Swapping residues in a minibinder against a DUF7689 protein

The target is a bacterial DUF7689 domain-containing protein.

Target sequence: MREIIEQLFPRLRESGFEITSPPDPTYNCVAWAAGDITRWWWPAESPFSYWPAEVRRDESVASFLEAFATIGYEITDSGDVETTFEKVAVFASSDGIPTHVARQLIDGTWTSKLGRLEDIGHTVVNGVSGSEYGNAVLFLKRRILTTA

Starting binder sequence: QTREARKEGFKKFIEDLKKAFEEGDLEEIIRLMREELEKMKQQGDEEGEELIRELLRLVRQVFFGPQYPDSVEDALDEVMEEVQ

Computed backbone of the complex, before any changes:
């Protein structure tokens, strides 16, 4: 498994990552970023995928912004750590089609769900960038309810 | 080496690939595809190499993609139909 992940995400070899779960087809990357391990989140019409009912179901970065706004996220300029905030990064292909969402951990590293496979922790957000997930094109943040 | 032996080898490849998809065995899928790609390169079979690239896109989408696949078997059959 680790070798396959490094072949598909070659930047992870250099930047560092670890596998942090078994494979689990119950949830996808968008759900994982939203804190939901019970279902898939995706905007396309499907009996297998959730999308907030008040948000239009189109595969656009704007729809992803609106979906995450329903759980308190707003736009931010970067993935840099901001005290009292947690962040997600929305990835898109060169055509601007959303491909992935990663979630920032408290220590400033990132976590991603690899489709129906494992969760990983990765040191830098761009560790999963490349041919599979494109690049991070939108950062969102929300205030952490409990402060240190 | 003969045309008939190549057809039988390819038929077995497809059968083995379908089983591996049904079992969710990503490592076996990748192994089968790498082996078949090497045969196609040695034969100069550009249509076969394009099929392998399409199958790899399907694998990436099914296992690593963010959208739940409605039917993996239908998607696999559709890729197979692109090869005449």
């Amino acid at each position: 498994m680790r070798e396959i992940i490094e072949q598909l995400f070659p930047r992870l070899r250099e930047s560092g990552f670890e596998i942090t779960s078994p494979p689990d087809p119950t949830y996808n990357c968008v759900a994982w970023a939203a804190g939901d391990i019970t279902r898939w989140w995706w905007p396309a019409e499907s009996p297998f995928s959730y999308w907030p009912a008040e948000v239009r179901r189109d595969e656009s970065v704007a729809s992803f912004l609106e979906a995450f706004a329903t759980i308190g996220y707003e736009i931010t300029d970067s993935g840099d750590v901001e005290t009292t905030f947690e962040k997600v990064a929305v990835f898109a292909s060169s055509d601007g089609i959303p491909t992935h969402v990663a979630r920032q951990l408290i220590d400033g590293t990132w976590t991603s769900k690899l489709g129906r496979l494992e969760d990983i922790g990765h040191t830098v957000v761009n560790g999963v960038s490349g041919s599979e997930y494109g690049n991070a094109v939108l950062f969102l943040k929300r205030r952490i309810l409990t402060t240190a | 080496q003969t045309r008939e032996a190549r057809k039988e080898g390819f038929k077995k490849f497809i059968e083995d690939l379908k089983k591996a998809f049904e079992e969710g065995d990503l490592e076996e899928i990748i192994r089968l595809m790498r082996e078949e790609l090497e045969k196609m390169k040695q034969q100069g079979d550009e249509e076969g190499e394009e099929l392998i690239r399409e199958l790899l896109r399907l694998v990436r989408q099914v296992f690593f993609g963010p959208q739940y696949p409605d039917s993996v078997e239908d998607a696999l059959d559709e890729v197979m139909e692109e090869v005449q």

Every structure and binding outcome here is predicted by computation rather than measured.

Round 1. Is binding to the target enhanced by the binder swaps R34S, R60W, F64V and P66L?

Prediction: No, greatly diminished, and no reliable complex emerges. The binder's F64 normally sits against target I4, L8, F9, L114 and L117, and valine may be too small for that hydrophobic patch. R60W also removes a salt bridge to target E132.

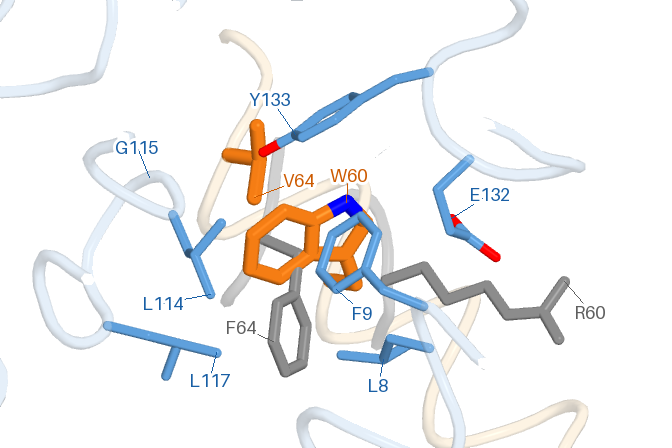
F64V and R60W near target L8, F9 and E132, with old side chains gray, new ones orange and target residues blue. Each close-up shows one of several predicted models, with close polar atoms joined by dashes; the text follows the consensus of the predictions, so the two can differ.

Round 2. Would R60Y, V62Y, F63Q and F64W make a stronger or weaker binder?

Prediction: Much weaker. All four lie in the binder's third helix, where F63 rests on target R116 and L117. Polar glutamine may suit that spot poorly, but the variant cannot be placed with confidence.

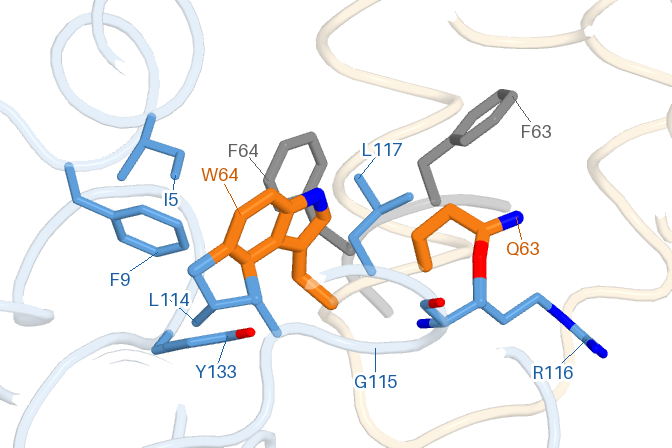
F64W and F63Q near target F9, R116 and L117.

Round 3. Does the variant with V62T, F63Y, Q67P and D70N bind more tightly or more loosely than the starting design?

Prediction: Far more loosely, with no dependable binding position. Proline cannot make Q67's side-chain hydrogen bond to target W42 and may distort the loop after the third helix.

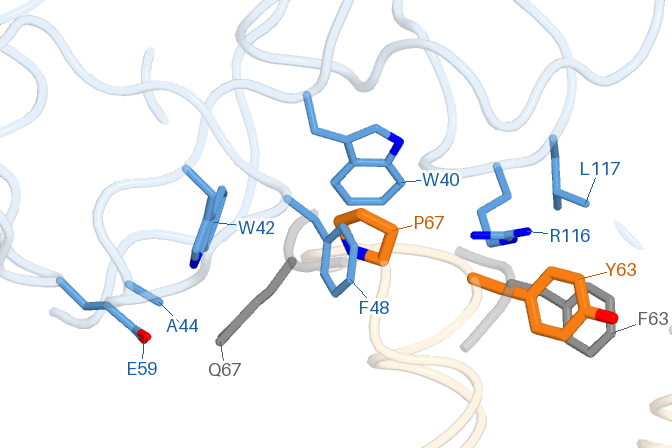
F63Y and Q67P near target W42, R116 and L117.

Round 4. Should E27D, Q67A and P69R be adopted?

Prediction: Optional; binding seems unaffected, and they are set aside. The shorter D27 loses a hydrogen bond to the backbone of target M1, while A67 touches target W42 without hydrogen bonding. Neither bond appears essential here.

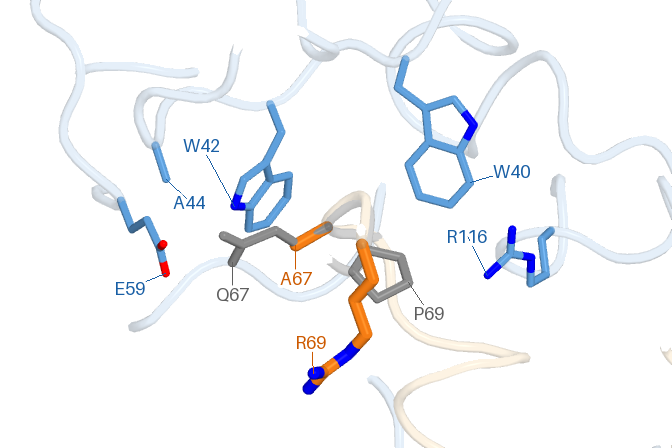
Q67A and P69R near target W42 and R116.

Round 5. Do E27N, I30M, R34M and R60H compromise binding?

Prediction: No, binding is intact but no better, so the starting design stays. The binder's second helix loses hydrogen bonds to target M1 and Q7, while M30 settles against target I4. H60 trades a salt bridge for packing against target F9, E132 and Y133. The new packing may offset the polar losses.

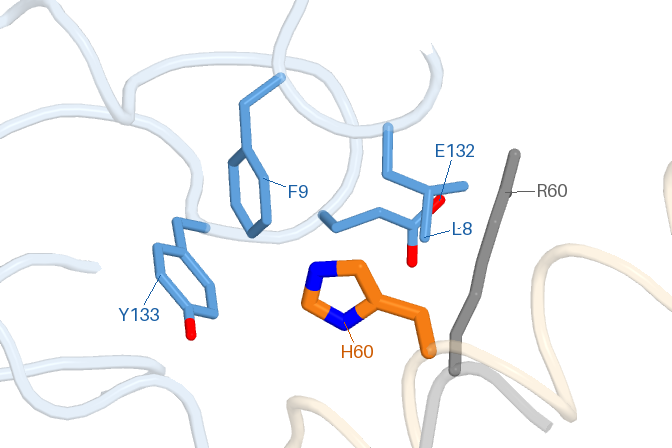
R60H near target F9, E132 and Y133.

Round 6. Is binding enhanced by R34L, R60K and Y68P?

Prediction: No, essentially unaltered, and the swaps are dropped. K60 keeps the positive charge and the salt bridge to target E132, while L34 only grazes target Q7. In the loop, P68 meets target W42, A44 and S46 instead of W40 and F48, and the binder's P69 takes over the W40 contact.

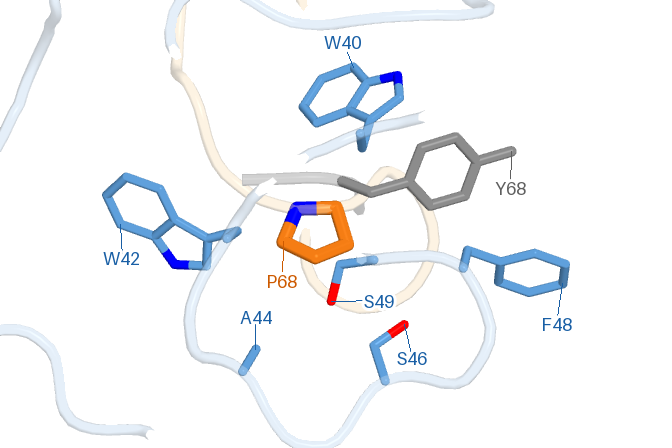
Y68P near target W40, W42 and F48.

Round 7. With F64E, P66R, Q67S and Y68R, would you call the binder stronger or weaker?

Prediction: Much weaker, with no credible bound arrangement. Glutamate at 64 would bring a charge into the target's hydrophobic patch, a likely penalty, though the three loop swaps may also contribute.

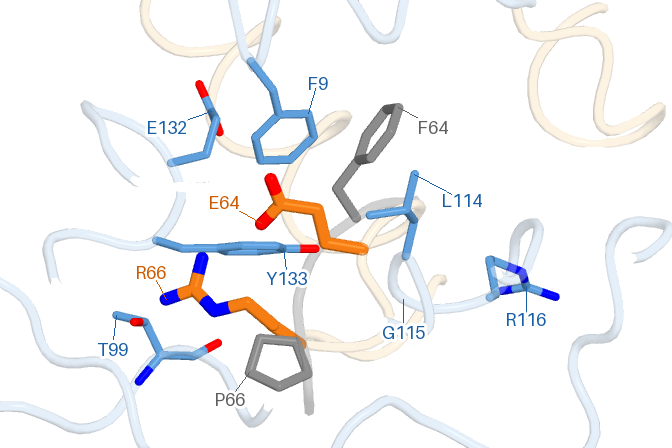
F64E and P66R, laid onto the earlier design's pose, near target F9, T99 and L114.

Round 8. Do L26F, F63I, F64W and P66E make the binder hold more tightly or more loosely?

Prediction: Far more loosely, and its placement is uncertain. Both phenylalanines of the third helix change at once. Branched isoleucine and bulky tryptophan may fit poorly around target L117 despite being hydrophobic.

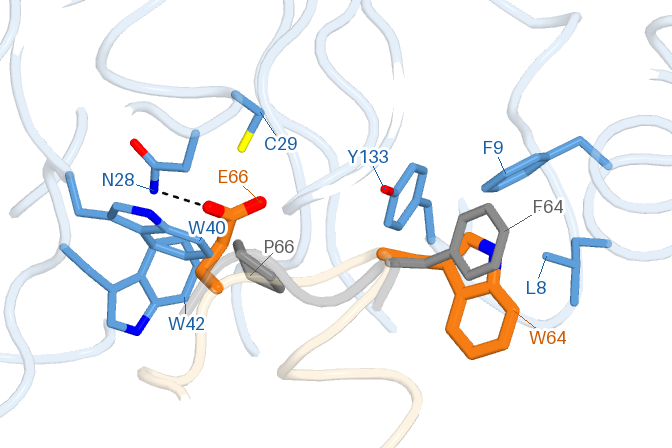
F64W and P66E near target F9, N28 and W42.

Round 9. Should L26F, R60K, F64L and P66G be carried forward?

Prediction: Yes; they seem to boost binding, and this becomes the working design. L64 packs against target L8, F9 and E132 and keeps its backbone hydrogen bond to Y133, but gives up I4, L114 and L117. The larger F26 adds target L8 and L117 to its M1 and I4 contacts, perhaps filling space that leucine leaves. K60 preserves the salt bridge, and G66 keeps a backbone hydrogen bond to target N28 without proline's packing.

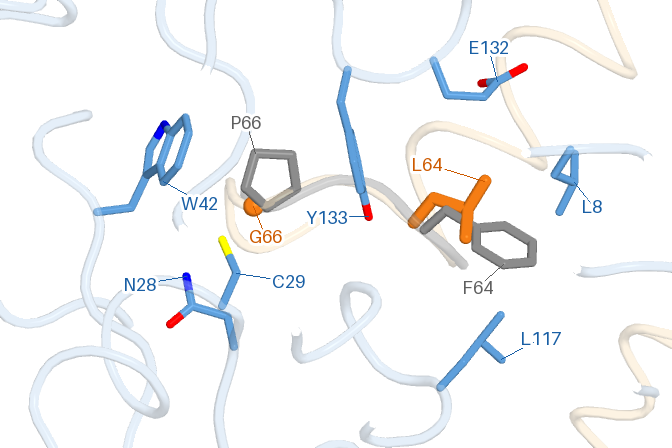
F64L and P66G near target L8, N28 and Y133.

Round 10. Do K60T, G66F and Y68L compromise binding?

Prediction: They don't; they strengthen it, and all three join the working design. F66 gives up the bond to target N28 and lays its ring against T99 and Y133. Elsewhere, the binder's R34 gains a salt bridge to target E3, and L64 trades target L8 for L114. These gains apparently outweigh the losses: T60 cannot form a salt bridge, L68 leaves target W40 and F48, and F26 loses target M1 and L8.

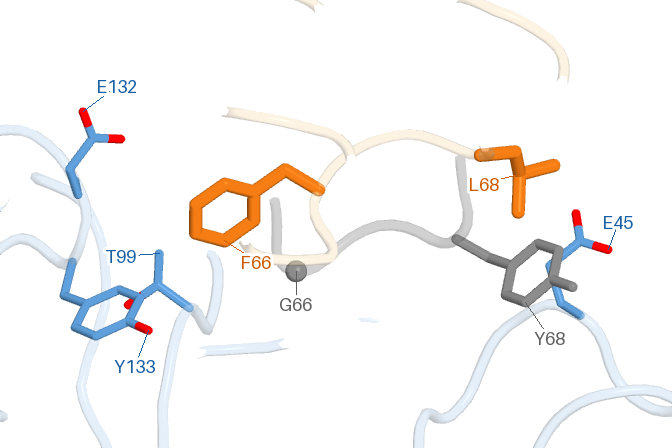
G66F and Y68L near target E45, T99 and Y133, with the old binder laid onto the new pose.

Round 11. Is binding enhanced by F63E, L64Y, L68R and P69A?

Prediction: No, sharply diminished, without a trustworthy complex. The binder's F63 and L64 cover target L117 and L114, nonpolar side chains that probably make poor partners for a carboxylate or a tyrosine hydroxyl.

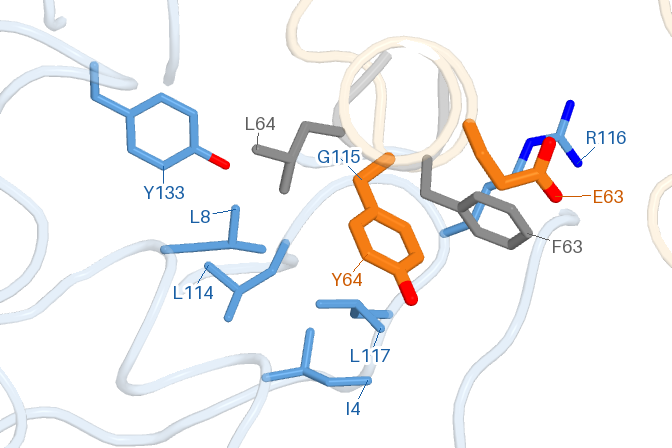
L64Y and F63E near target L114, R116 and L117.

Round 12. Would R34F, V62I and Q67K give a stronger or weaker binder?

Prediction: Much weaker. F34 leans on target Q7 but loses arginine's hydrogen bond to it and the salt bridge to target E3. That may cost more than I62 gains from a backbone hydrogen bond to target R116.

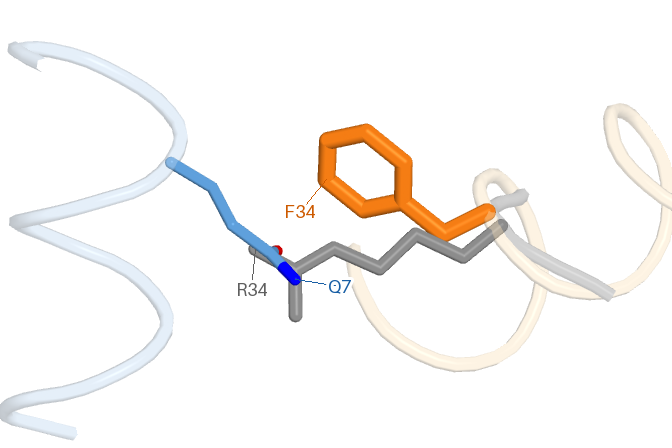
R34F beside target Q7, with the old binder laid onto the new pose.

Round 13. Does the variant with E27Q, I30T, R34L and P69A bind more tightly or more loosely than the working design?

Prediction: Far more loosely. Q27 and T30 still touch target I4, but the second helix loses its polar links to target M1, E3 and Q7. R34L is tolerated in round 6, possibly because that background has no E3 salt bridge to lose.

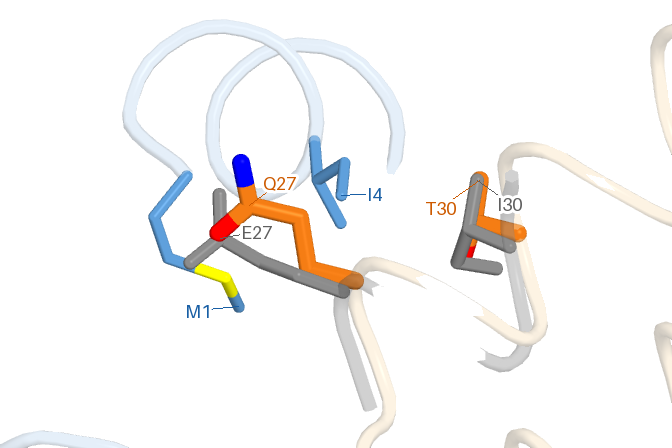
E27Q and I30T near target M1 and I4.

Round 14. Should T60K, V62I and V72P go into the working design?

Prediction: No; they seem to undermine binding severely. K60 restores the salt bridge to target E132 and several other contacts appear, so the contacts explain this poorly. The binder's R34 does lose target E3, and proline may disrupt the fourth helix.

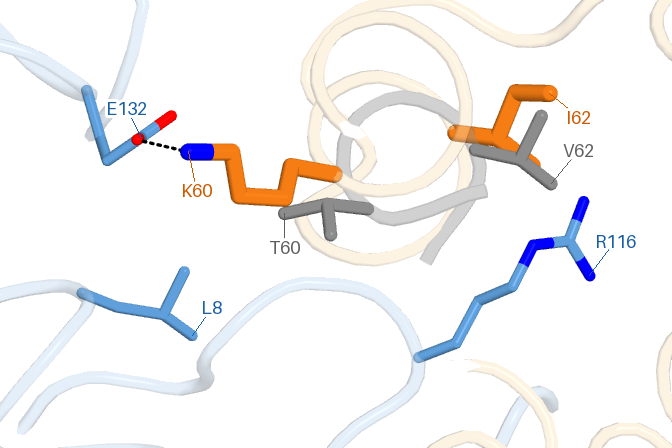
T60K and V62I near target L8, R116 and E132.

Round 15. Do V62I, F66G and Q67K compromise binding?

Prediction: Yes, binding is compromised. G66 recovers the backbone bond to target N28, and K67 reaches target W42 and pairs with E59. These gains seem not to replace the ring's packing against target T99 and Y133.

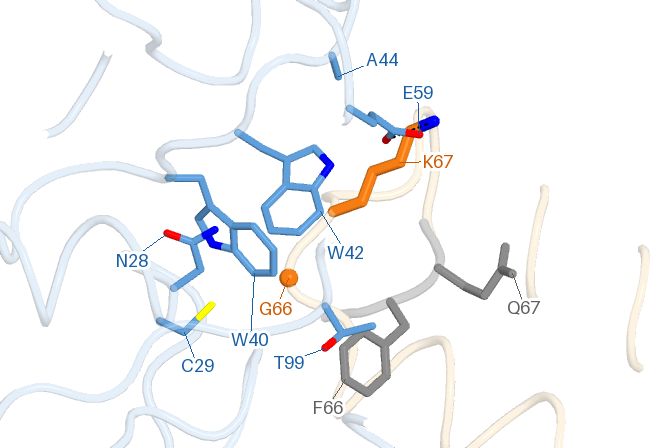
F66G and Q67K near target N28, E59 and T99, with the old binder laid onto the new pose.

Round 16. Is binding enhanced by R34Q, L64W and L68N?

Prediction: No, greatly diminished, and the variant finds no convincing position. Glutamine removes the charge that pairs with target E3, while tryptophan may be too large for the site beside target L114.

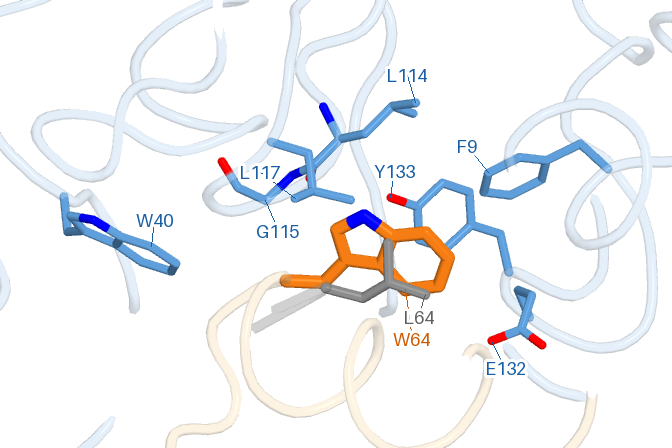
L64W near target F9, L114 and E132.

Round 17. Would F66P, Q67K and L68Y leave the binder stronger or weaker?

Prediction: Weaker. P66 and Y68 regain their original contacts, including target W42, W40 and F48, and K67 pairs with target E59. Losing the ring against target Y133 and the salt bridge to target E3 may matter more.

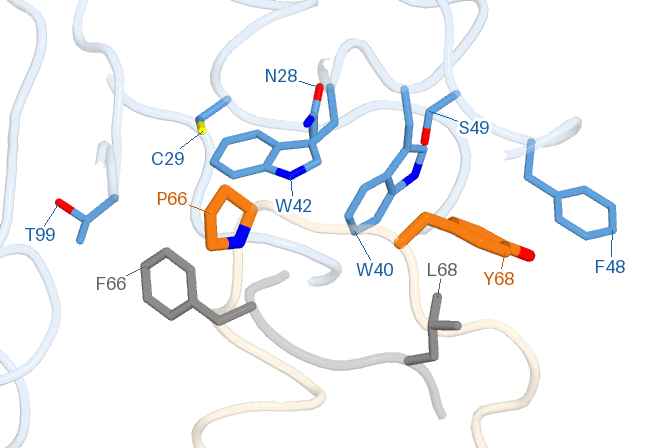
F66P and L68Y near target W40, W42 and F48, with the old binder laid onto the new pose.

Round 18. With E27V, R34Q, V62D and F66K, is the target bound more tightly or more loosely?

Prediction: More loosely. D62 and K66 form salt bridges to target R116 and E132, respectively, but the second helix loses its bonds to target M1, E3 and Q7. The new charge pairs apparently fail to compensate.

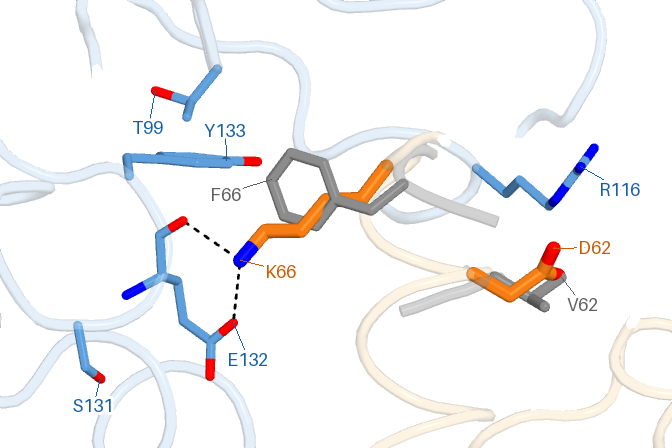
F66K and V62D near target R116, E132 and Y133.

Round 19. Should V62K, F63Y and F66R be adopted?

Prediction: No; they seem to weaken binding greatly. Y63 keeps the backbone bond to target R116, and R66 touches target T99 and bonds to the backbone of E132, but leaves Y133. The binder's F26 also loses target I4, and R34 loses target E3, which may reflect a shift of the second helix.

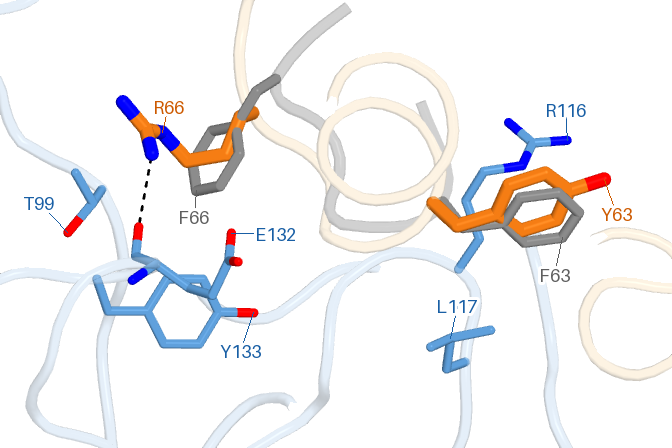
F63Y and F66R near target T99, R116 and E132.

The best design overall comes from round 10 and is predicted to bind far better than the start, with a confidently modelled interface. Its net swaps are L26F, R60T, F64L, P66F and Y68L.

Final binder sequence: QTREARKEGFKKFIEDLKKAFEEGDFEEIIRLMREELEKMKQQGDEEGEELIRELLRLVTQVFLGFQLPDSVEDALDEVMEEVQ

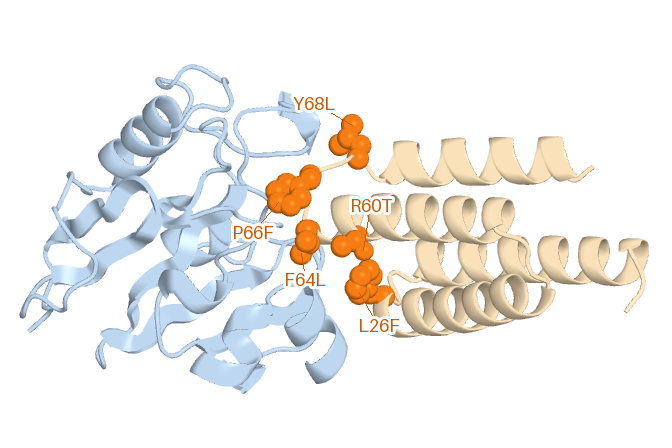
The final complex, with the target pale blue, the binder pale orange and side chains that differ from the start as orange spheres.

What does this target want from a binder? Because the swaps come in groups, each position's role is an inference. The predictions favor hydrophobic side chains over target I4, L114 and L117, supplied by binder F26, I30, F63 and L64, with F63 also bonding backbone to backbone with target R116. They favor an aromatic ring at binder position 66 against target T99 and Y133. On the second helix, they favor glutamate at 27 to bond with target M1 and arginine at 34 to reach target E3 and Q7.

The predictions disfavor every tested set that replaces binder F63, puts valine, glutamate, tyrosine or tryptophan at 64, or removes R34 or F66 from the final design. A salt bridge from binder position 60 appears dispensable, and new charge pairs are not expected to repay the loss of the contacts that carry this interface.